The target is AfaD, a protein from Gammaproteobacteria. Its binding site is built mainly from β-strands, which offer backbone groups for pairing and a mix of hydrophobic and charged side chains.

Target sequence: MNGSIRKMMRVTCGMLLMVMSGVSQAAELHLESRGGSGTQLRDGAKVATGRIICREAHTGFHVWMNERQVDGRAERYVVQSKDGRHELRVRTGGDGWSPVKGEGGKGVSRPGQEEQVFFDVMADGNQDIAPGEYRFSVGGACVVPQE

Starting minibinder, 94 residues: QRRGSFPARLVLRADPDGSLRALYVNGRLLAPDEAAYEAARERVVAEFRRAVGRPGTVVVVPAPAEPTEASLERYEALLDELDRIADEEERRRQ

Backbone model:
């Protein structure tokens, strides 16, 4: 399989086409992988934990994955293995996060003015993980009020 | 609609025995100007070449100060370069 699979321009265009009703500010994002044991993932098992950091005034946080959404749910995604032969179903969120509501909503949001908060990427449903590489792309934004 | 930050990327390897390894993860670091960005970019690539293959490799990836279409493309190109380095290392393991 070619090592550089170009994502459809959808990923970049999606970020550029989104016009926020509130002013968006740049956020720092950090991810950590969580080690697993065995080939089976239980529903809710953490695959990764992340931090979103907002250093300027904000009223909330918005986190999403730049992956294919599934089941009509803003927080649920499918990550394909690099060779395209296997899938890993995930959801993002955790305590304090709520799926963005409304048609076309993506990701999860959390109100608050903390400088940083954590989020998780979790297995969505019991599943076996096939060997391979899985690439996760996570976006985030700091939510600010519109005057 | 909200503009996001520069995205974070995590690349996991699931081995045949079921273990999960991070090939790399990144954070974001704002550079104050273009010269600082280029220097940080070169340093991150060099550091990643030295660290790739170790369990839980973490690298802090610089981002330009302003999220424009052009700066997002440059940022994505840097992530793609890290992906290529990780791919080279994985091939060496095989």

The binder's first strand pairs with the target from Gly132 to Val138, its second strand runs beside target Leu29 and Leu31, and its second helix presents acids to target Lys82 and Arg135. All structures here are predicted, and the outcomes are computed from them rather than measured. Every change is made in the binder, on the running best.

## Mutant 1: positions 7 and 18

Pro7→Phe with Gly18→Thr is predicted to be strongly deleterious. Binder Pro7, in a loop, only brushes target Asn66, Ser137 and Val138, while Gly18 grazes target Gly38 and Thr39. The mutant cannot be placed reliably on the target. Proline and glycine both have unusual backbone preferences, so a disturbed local shape is one possible cause.

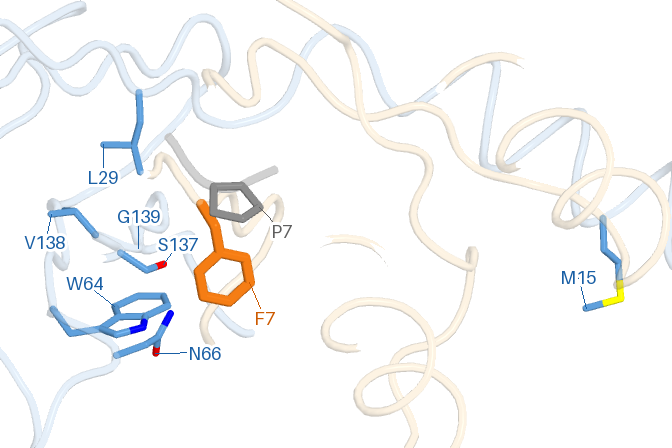
Pro7→Phe near target Asn66, Ser137 and Val138, with the old side chain gray, the new one orange and target residues blue. The close-ups each come from a single predicted structure, whose polar contacts are dashed; a bond that most other predictions lack is treated as absent in the text.

## Mutant 2: positions 8 and 20

Ala8→Thr plus Leu20→Glu comes out behind in the prediction. Binder Ala8, on the first strand, rests against target Leu29 and Leu31, and Leu20, on the second, against target Ile129. Both changes bring polar groups to hydrophobic contacts, which may be why no dependable complex emerges.

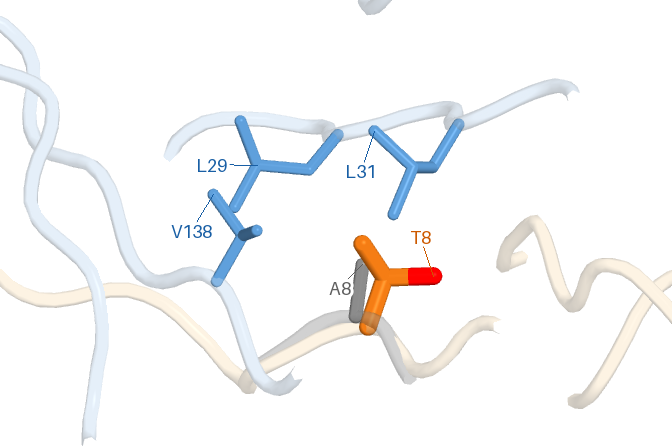
Ala8→Thr beside target Leu29, Leu31 and Val138.

## Mutant 3: positions 9 and 13

With Arg9→Asn and Arg13→Trp, the design is predicted to bind much more weakly. On the binder's first strand, Arg9 lies against target Arg135 despite their like charges, and Arg13 forms a salt bridge with target Glu133. The mutant's placement is uncertain, but losing those contacts plausibly outweighs any relief from repulsion.

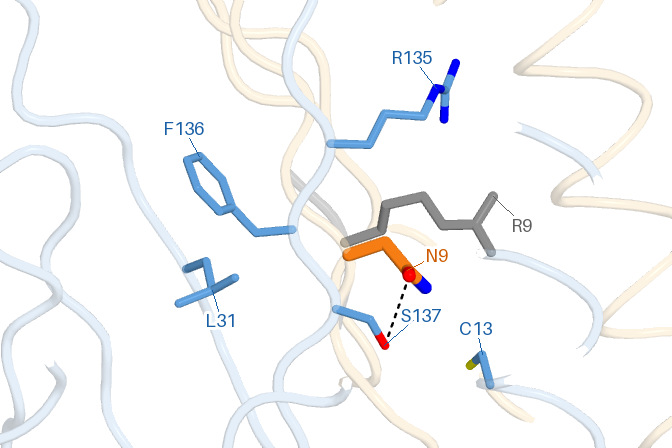
Arg9→Asn near target Arg135, Phe136 and Ser137.

## Mutant 4: positions 27 and 44

Gly27→Ser with Val44→Thr is predicted to be strongly beneficial and becomes the running best. Gly27, on the binder's second strand, hardly meets the target, whereas serine hydrogen-bonds to the backbone of target Leu29, including through its own backbone. Binder Leu29 also gains contact with target Glu28. Position 44, in the first helix, has no lasting target contact either way. Better strand pairing is the likelier explanation, although neither change is tested alone.

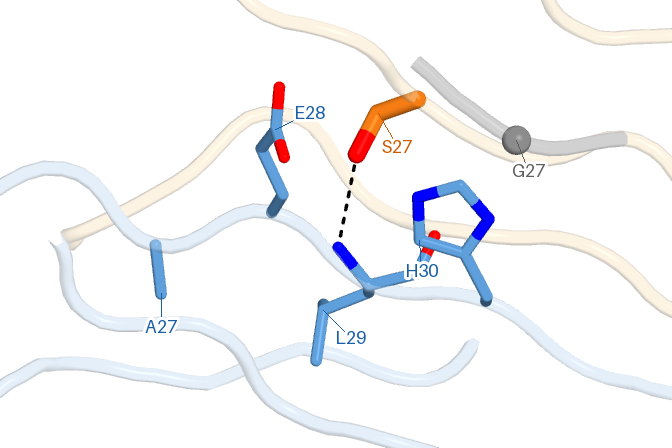
Gly27→Ser beside target Glu28, Leu29 and His30.

## Mutant 5: positions 10 and 18

Leu10→Pro and Gly18→Gln together come out far behind in the prediction. Binder Leu10 both touches target Phe136 and pairs with its backbone, while Gly18 only skims the target. Proline lacks an amide hydrogen and fits strands poorly, which could explain why the model finds no convincing binding position.

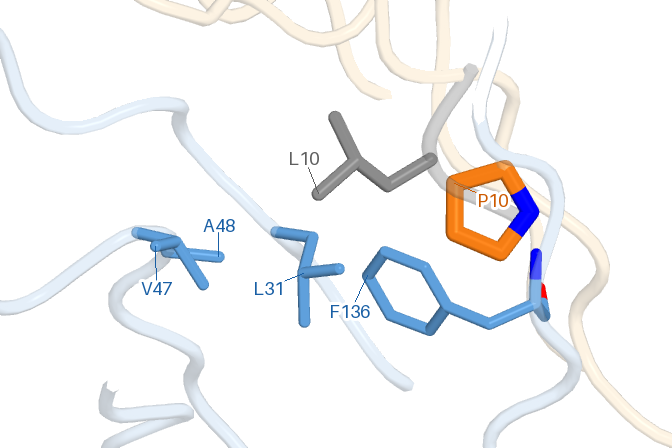
Leu10→Pro among target Leu31, Val47, Ala48 and Phe136.

## Mutant 6: positions 10 and 12

The pair Leu10→Glu and Leu12→Ala is predicted to be very harmful. Both leucines point from the same face of the first strand onto target Phe136. Charging one and shortening the other probably strips this aromatic ring of its hydrophobic partners, and the mutant has no reliable docked arrangement.

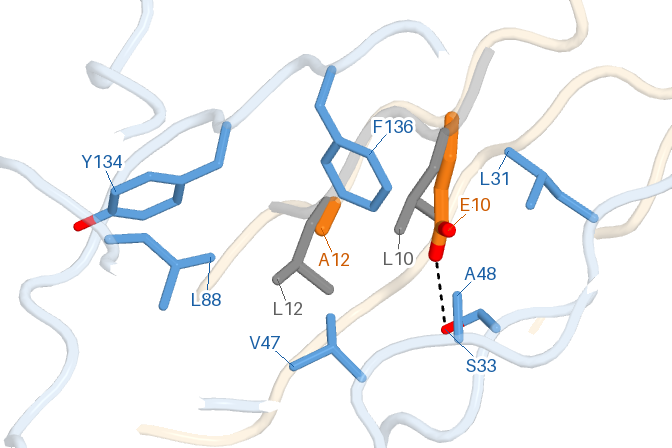
Leu10→Glu and Leu12→Ala around target Tyr134 and Phe136.

## Mutant 7: positions 7 and 9

Combining Pro7→Trp with Arg9→Met gives a design predicted to bind far more weakly. Methionine removes the like-charge pairing with target Arg135, while tryptophan adds bulk and backbone freedom where proline made only glancing contact. Without a trustworthy model of the complex, the two effects cannot be separated.

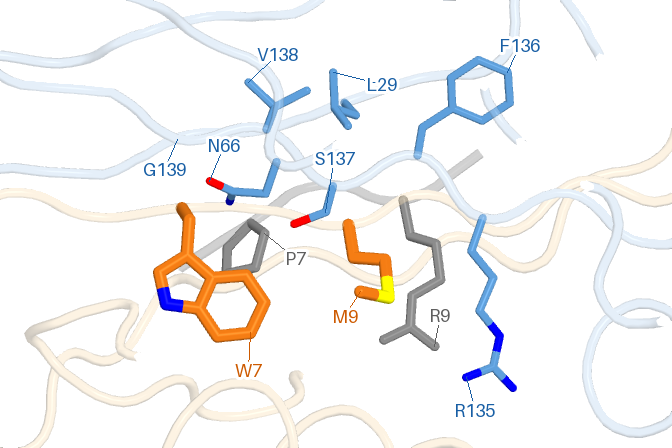
Pro7→Trp and Arg9→Met near target Asn66, Arg135 and Ser137.

## Mutant 8: positions 26 and 27

Asn26→His with Ser27→Gly is predicted to be deleterious. Binder Asn26 leans on target His30 and hydrogen-bonds to the backbone of target Leu31, which histidine merely grazes. Glycine gives up serine's bonds to target Leu29. The second strand thus appears to loosen at two neighbouring points.

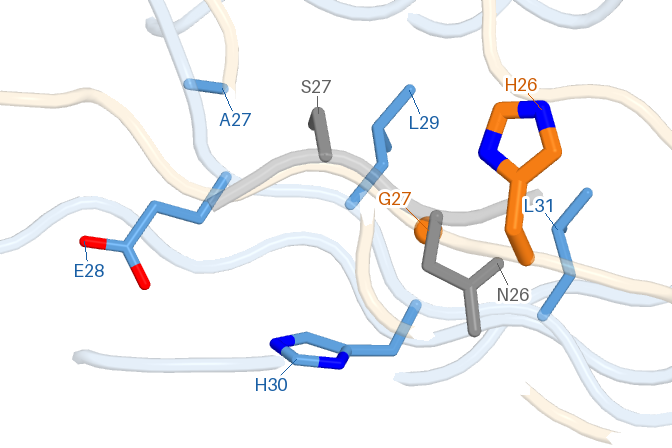
Asn26→His and Ser27→Gly opposite target Leu29, His30 and Leu31.

## Mutant 9: positions 9 and 10

Arg9→Gln plus Leu10→Ala falls far behind in the prediction. The original side chains cover target Arg135 and Phe136, and their replacements yield no clear binding mode. Alanine can still pair as a strand, so the result is consistent with a need for leucine's bulk, though the loss of arginine may also matter.

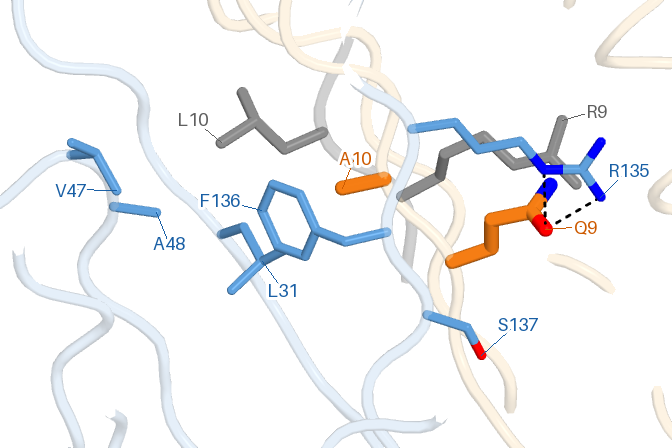
Arg9→Gln and Leu10→Ala near target Arg135 and Phe136.

## Mutant 10: positions 26 and 27

With Asn26→Gln and Ser27→Asn, the design is predicted to bind more tightly, and it becomes the running best, retaining Thr44. Binder Gln26 has no persistent contact in this model, but Asn27 takes over the contact with target His30 and the hydrogen bond to target Leu31, in place of serine's bonds to target Leu29. Binder Arg9 also reaches target Ser137. Contacts are mostly exchanged, so they do not fully explain the gain.

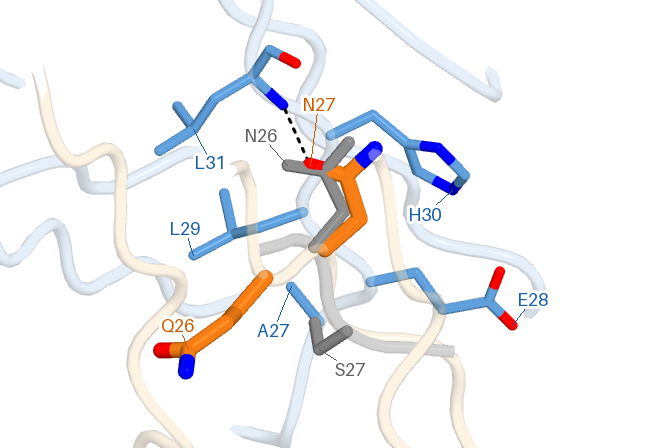
Asn26→Gln and Ser27→Asn opposite target Leu29, His30 and Leu31.

## Mutant 11: positions 11 and 18

Val11→Leu with Gly18→His is predicted to be highly deleterious. Either side chain at position 11 touches target Arg135. In the running best, binder Gly18 makes backbone hydrogen bonds with target Gly38 and Thr39, and histidine keeps only the latter. The binder shifts, and its Phe6, Leu20 and Leu23 lose contacts. A side chain at 18 may hinder close approach to this target loop.

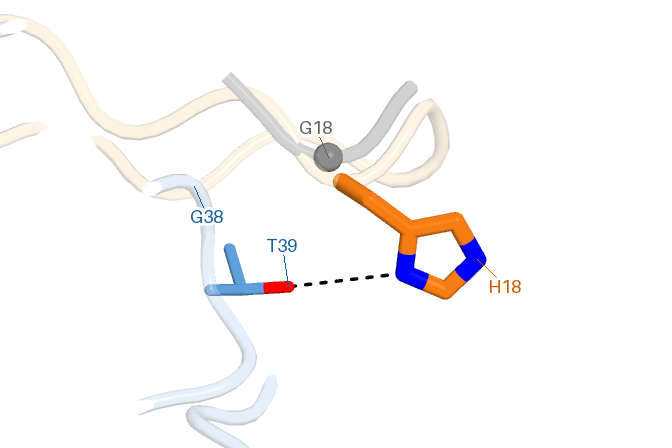
Gly18→His beside target Gly38 and Thr39.

## Mutant 12: positions 16 and 83

Pro16→Gly and Asp83→Arg are together predicted to be very harmful. Pro16, in a binder loop, sits against target Pro131, which glycine scarcely reaches. On the second helix, the salt bridge from Asp83 to target Arg135 gives way to two adjacent positive charges. Lost packing and new repulsion could both contribute.

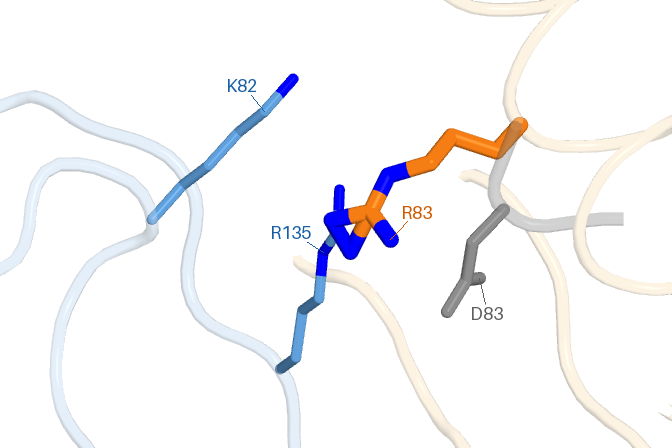
Asp83→Arg near target Lys82 and Arg135.

## Mutant 13: positions 4 and 27

Gly4→Phe plus Asn27→Gly comes out far behind in the prediction. Gly4, in the binder's opening loop, lightly touches target Ser24 and Gln25, but phenylalanine finds no stable partner. Glycine at 27 loses the contacts with target His30 and Leu31. The binder moves and its Arg28 no longer pairs with target Leu29, suggesting a loosened second strand.

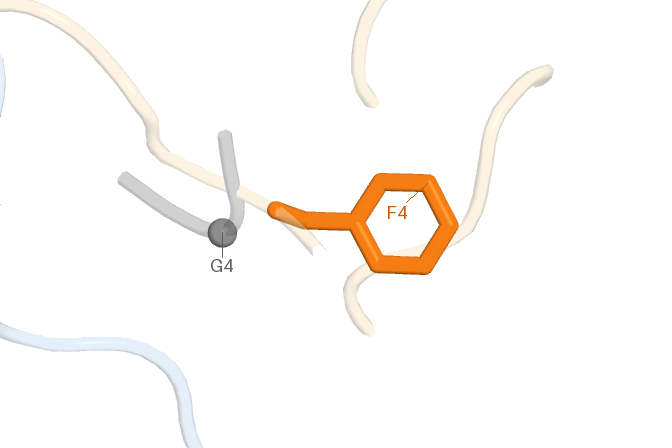
Gly4→Phe, with no target residue close enough to be drawn.

## Mutant 14: positions 4 and 83

Gly4→Val plus Asp83→Glu comes out ahead in the prediction, and both changes join the running best. Valine settles against target Ser24 and Gln25. Glutamate keeps the salt bridge to target Arg135 and also lies against that residue, probably thanks to its extra methylene. The binder shifts, trading some first-strand contacts and bringing its Leu20 onto target Thr39 and its Tyr24 onto target Leu31. Either change, or both, could account for the gain.

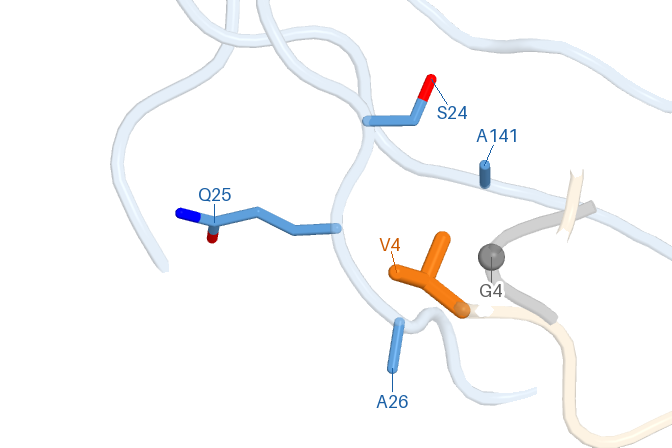
Gly4→Val near target Ser24, Gln25, Ala26 and Ala141.

## Mutant 15: positions 10 and 67

A design carrying Leu10→Glu and Pro67→Phe is predicted to bind much more weakly. Glutamate preserves the pairing and contact with target Phe136, but holding a charge against that ring is probably costly. Binder loop position 67 loses its faint touch on target Ala26. As the binder shifts, its Val4 also leaves target Ser24 and Gln25.

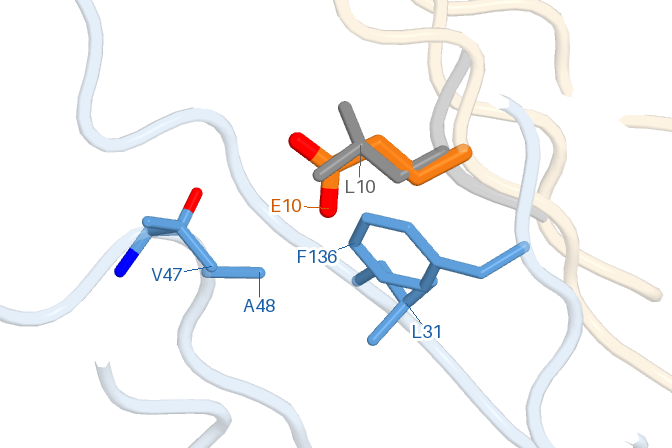
Leu10→Glu among target Leu31, Val47, Ala48 and Phe136.

## Mutant 16: positions 12 and 29

Leu12→Val with Leu29→Ile is predicted to be strongly deleterious. Valine still pairs with target Tyr134 but no longer reaches target Phe136. Binder Leu29 contacts target Ala26 and Glu28 and hydrogen-bonds to the latter, which isoleucine only brushes. Both replacements are hydrophobic, so length and branching seem to matter as well.

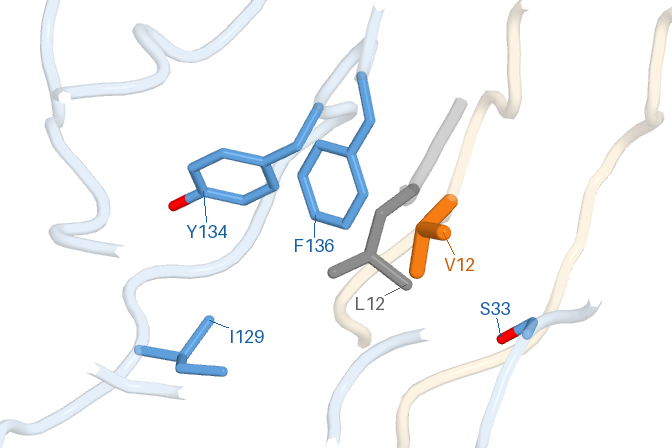
Leu12→Val near target Ile129, Tyr134 and Phe136.

## Mutant 17: positions 10 and 50

Leu10→Glu, now with Arg50→Ala, lands far behind in the prediction. Position 50, in the first helix, makes no sustained target contact with either side chain. Glutamate touches target Ser33 and Phe136, but the binder moves and its Val4, Leu20 and Asn27 lose contacts. Glu10 has now fared badly with three different partner changes, suggesting that this hydrophobic patch disfavors the charge.

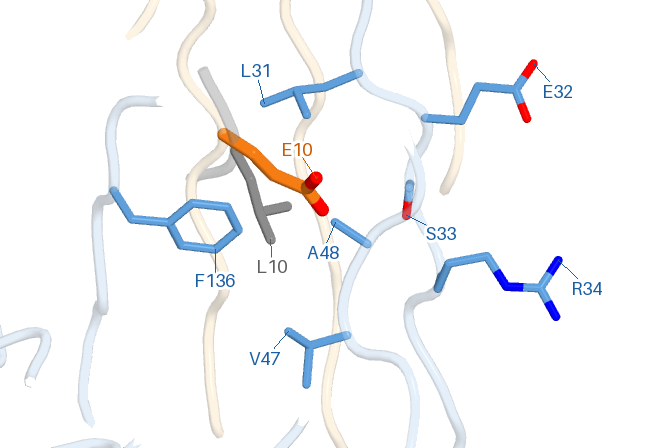
Leu10→Glu near target Leu31, Ser33 and Phe136.

## Mutant 18: positions 8 and 12

Ala8→Leu with Leu12→Asn is predicted to be very harmful. Leucine retains alanine's contacts with target Leu29, Leu31 and Val138. Asparagine still pairs with target Tyr134 but exchanges contact with target Phe136 for a hydrogen bond to target Ser33. The binder shifts and sheds second-strand contacts. The polar bond seems a poor substitute for hydrophobic packing, though crowding at position 8 is also possible.

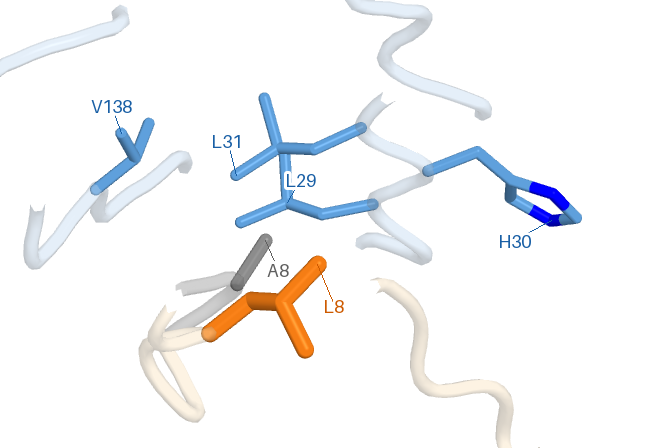
Ala8→Leu beside target Leu29, Leu31 and Val138.

## The resulting design

Mutant 14 is the best overall and is predicted to bind far more tightly than the start. It carries Gly4→Val, Asn26→Gln, Gly27→Asn, Val44→Thr and Asp83→Glu.

Final sequence: QRRVSFPARLVLRADPDGSLRALYVQNRLLAPDEAAYEAARERTVAEFRRAVGRPGTVVVVPAPAEPTEASLERYEALLDELERIADEEERRRQ

Its interface is modelled with confidence. Here binder Gln26 engages target His30 and Leu31, while binder Asn27 touches target Glu28 and pairs with target Leu29.

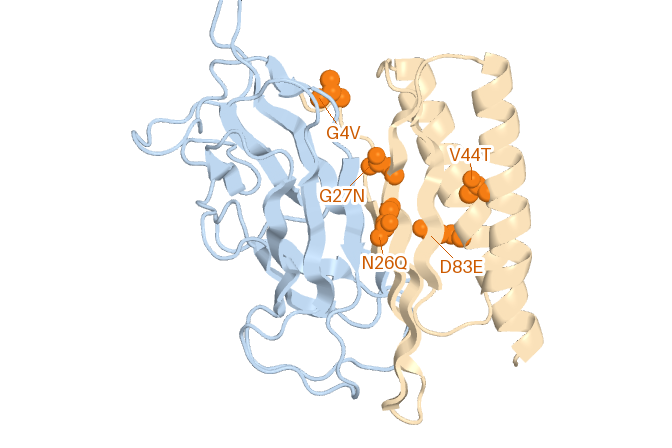
The final complex, with the target pale blue, the binder pale orange and side chains that differ from the start as orange spheres.

## What AfaD wants from a binder

The predictions favor a first strand whose positions 8, 10, 12 and 14 pair with the target backbone, with leucines at 10 and 12 covering target Phe136. On the second strand, they favor amide side chains at 26 and 27 and leucines at 20 and 29. Valine suits position 4, and complementary charges line the site: binder Arg13 meets target Glu133, binder Asp80 and Glu83 meet target Arg135, and binder Asp87 meets target Lys82.

Because changes come in pairs, preferences at single positions remain inferences. The predictions disfavor proline, alanine or glutamate at 10, shorter or polar residues at 12, glycine at 27, arginine at 83, and aromatic rings at 4 or 7. Every mutant replacing binder Gly18 or Arg9 also falls far behind, so even an apparent charge clash may be worth keeping.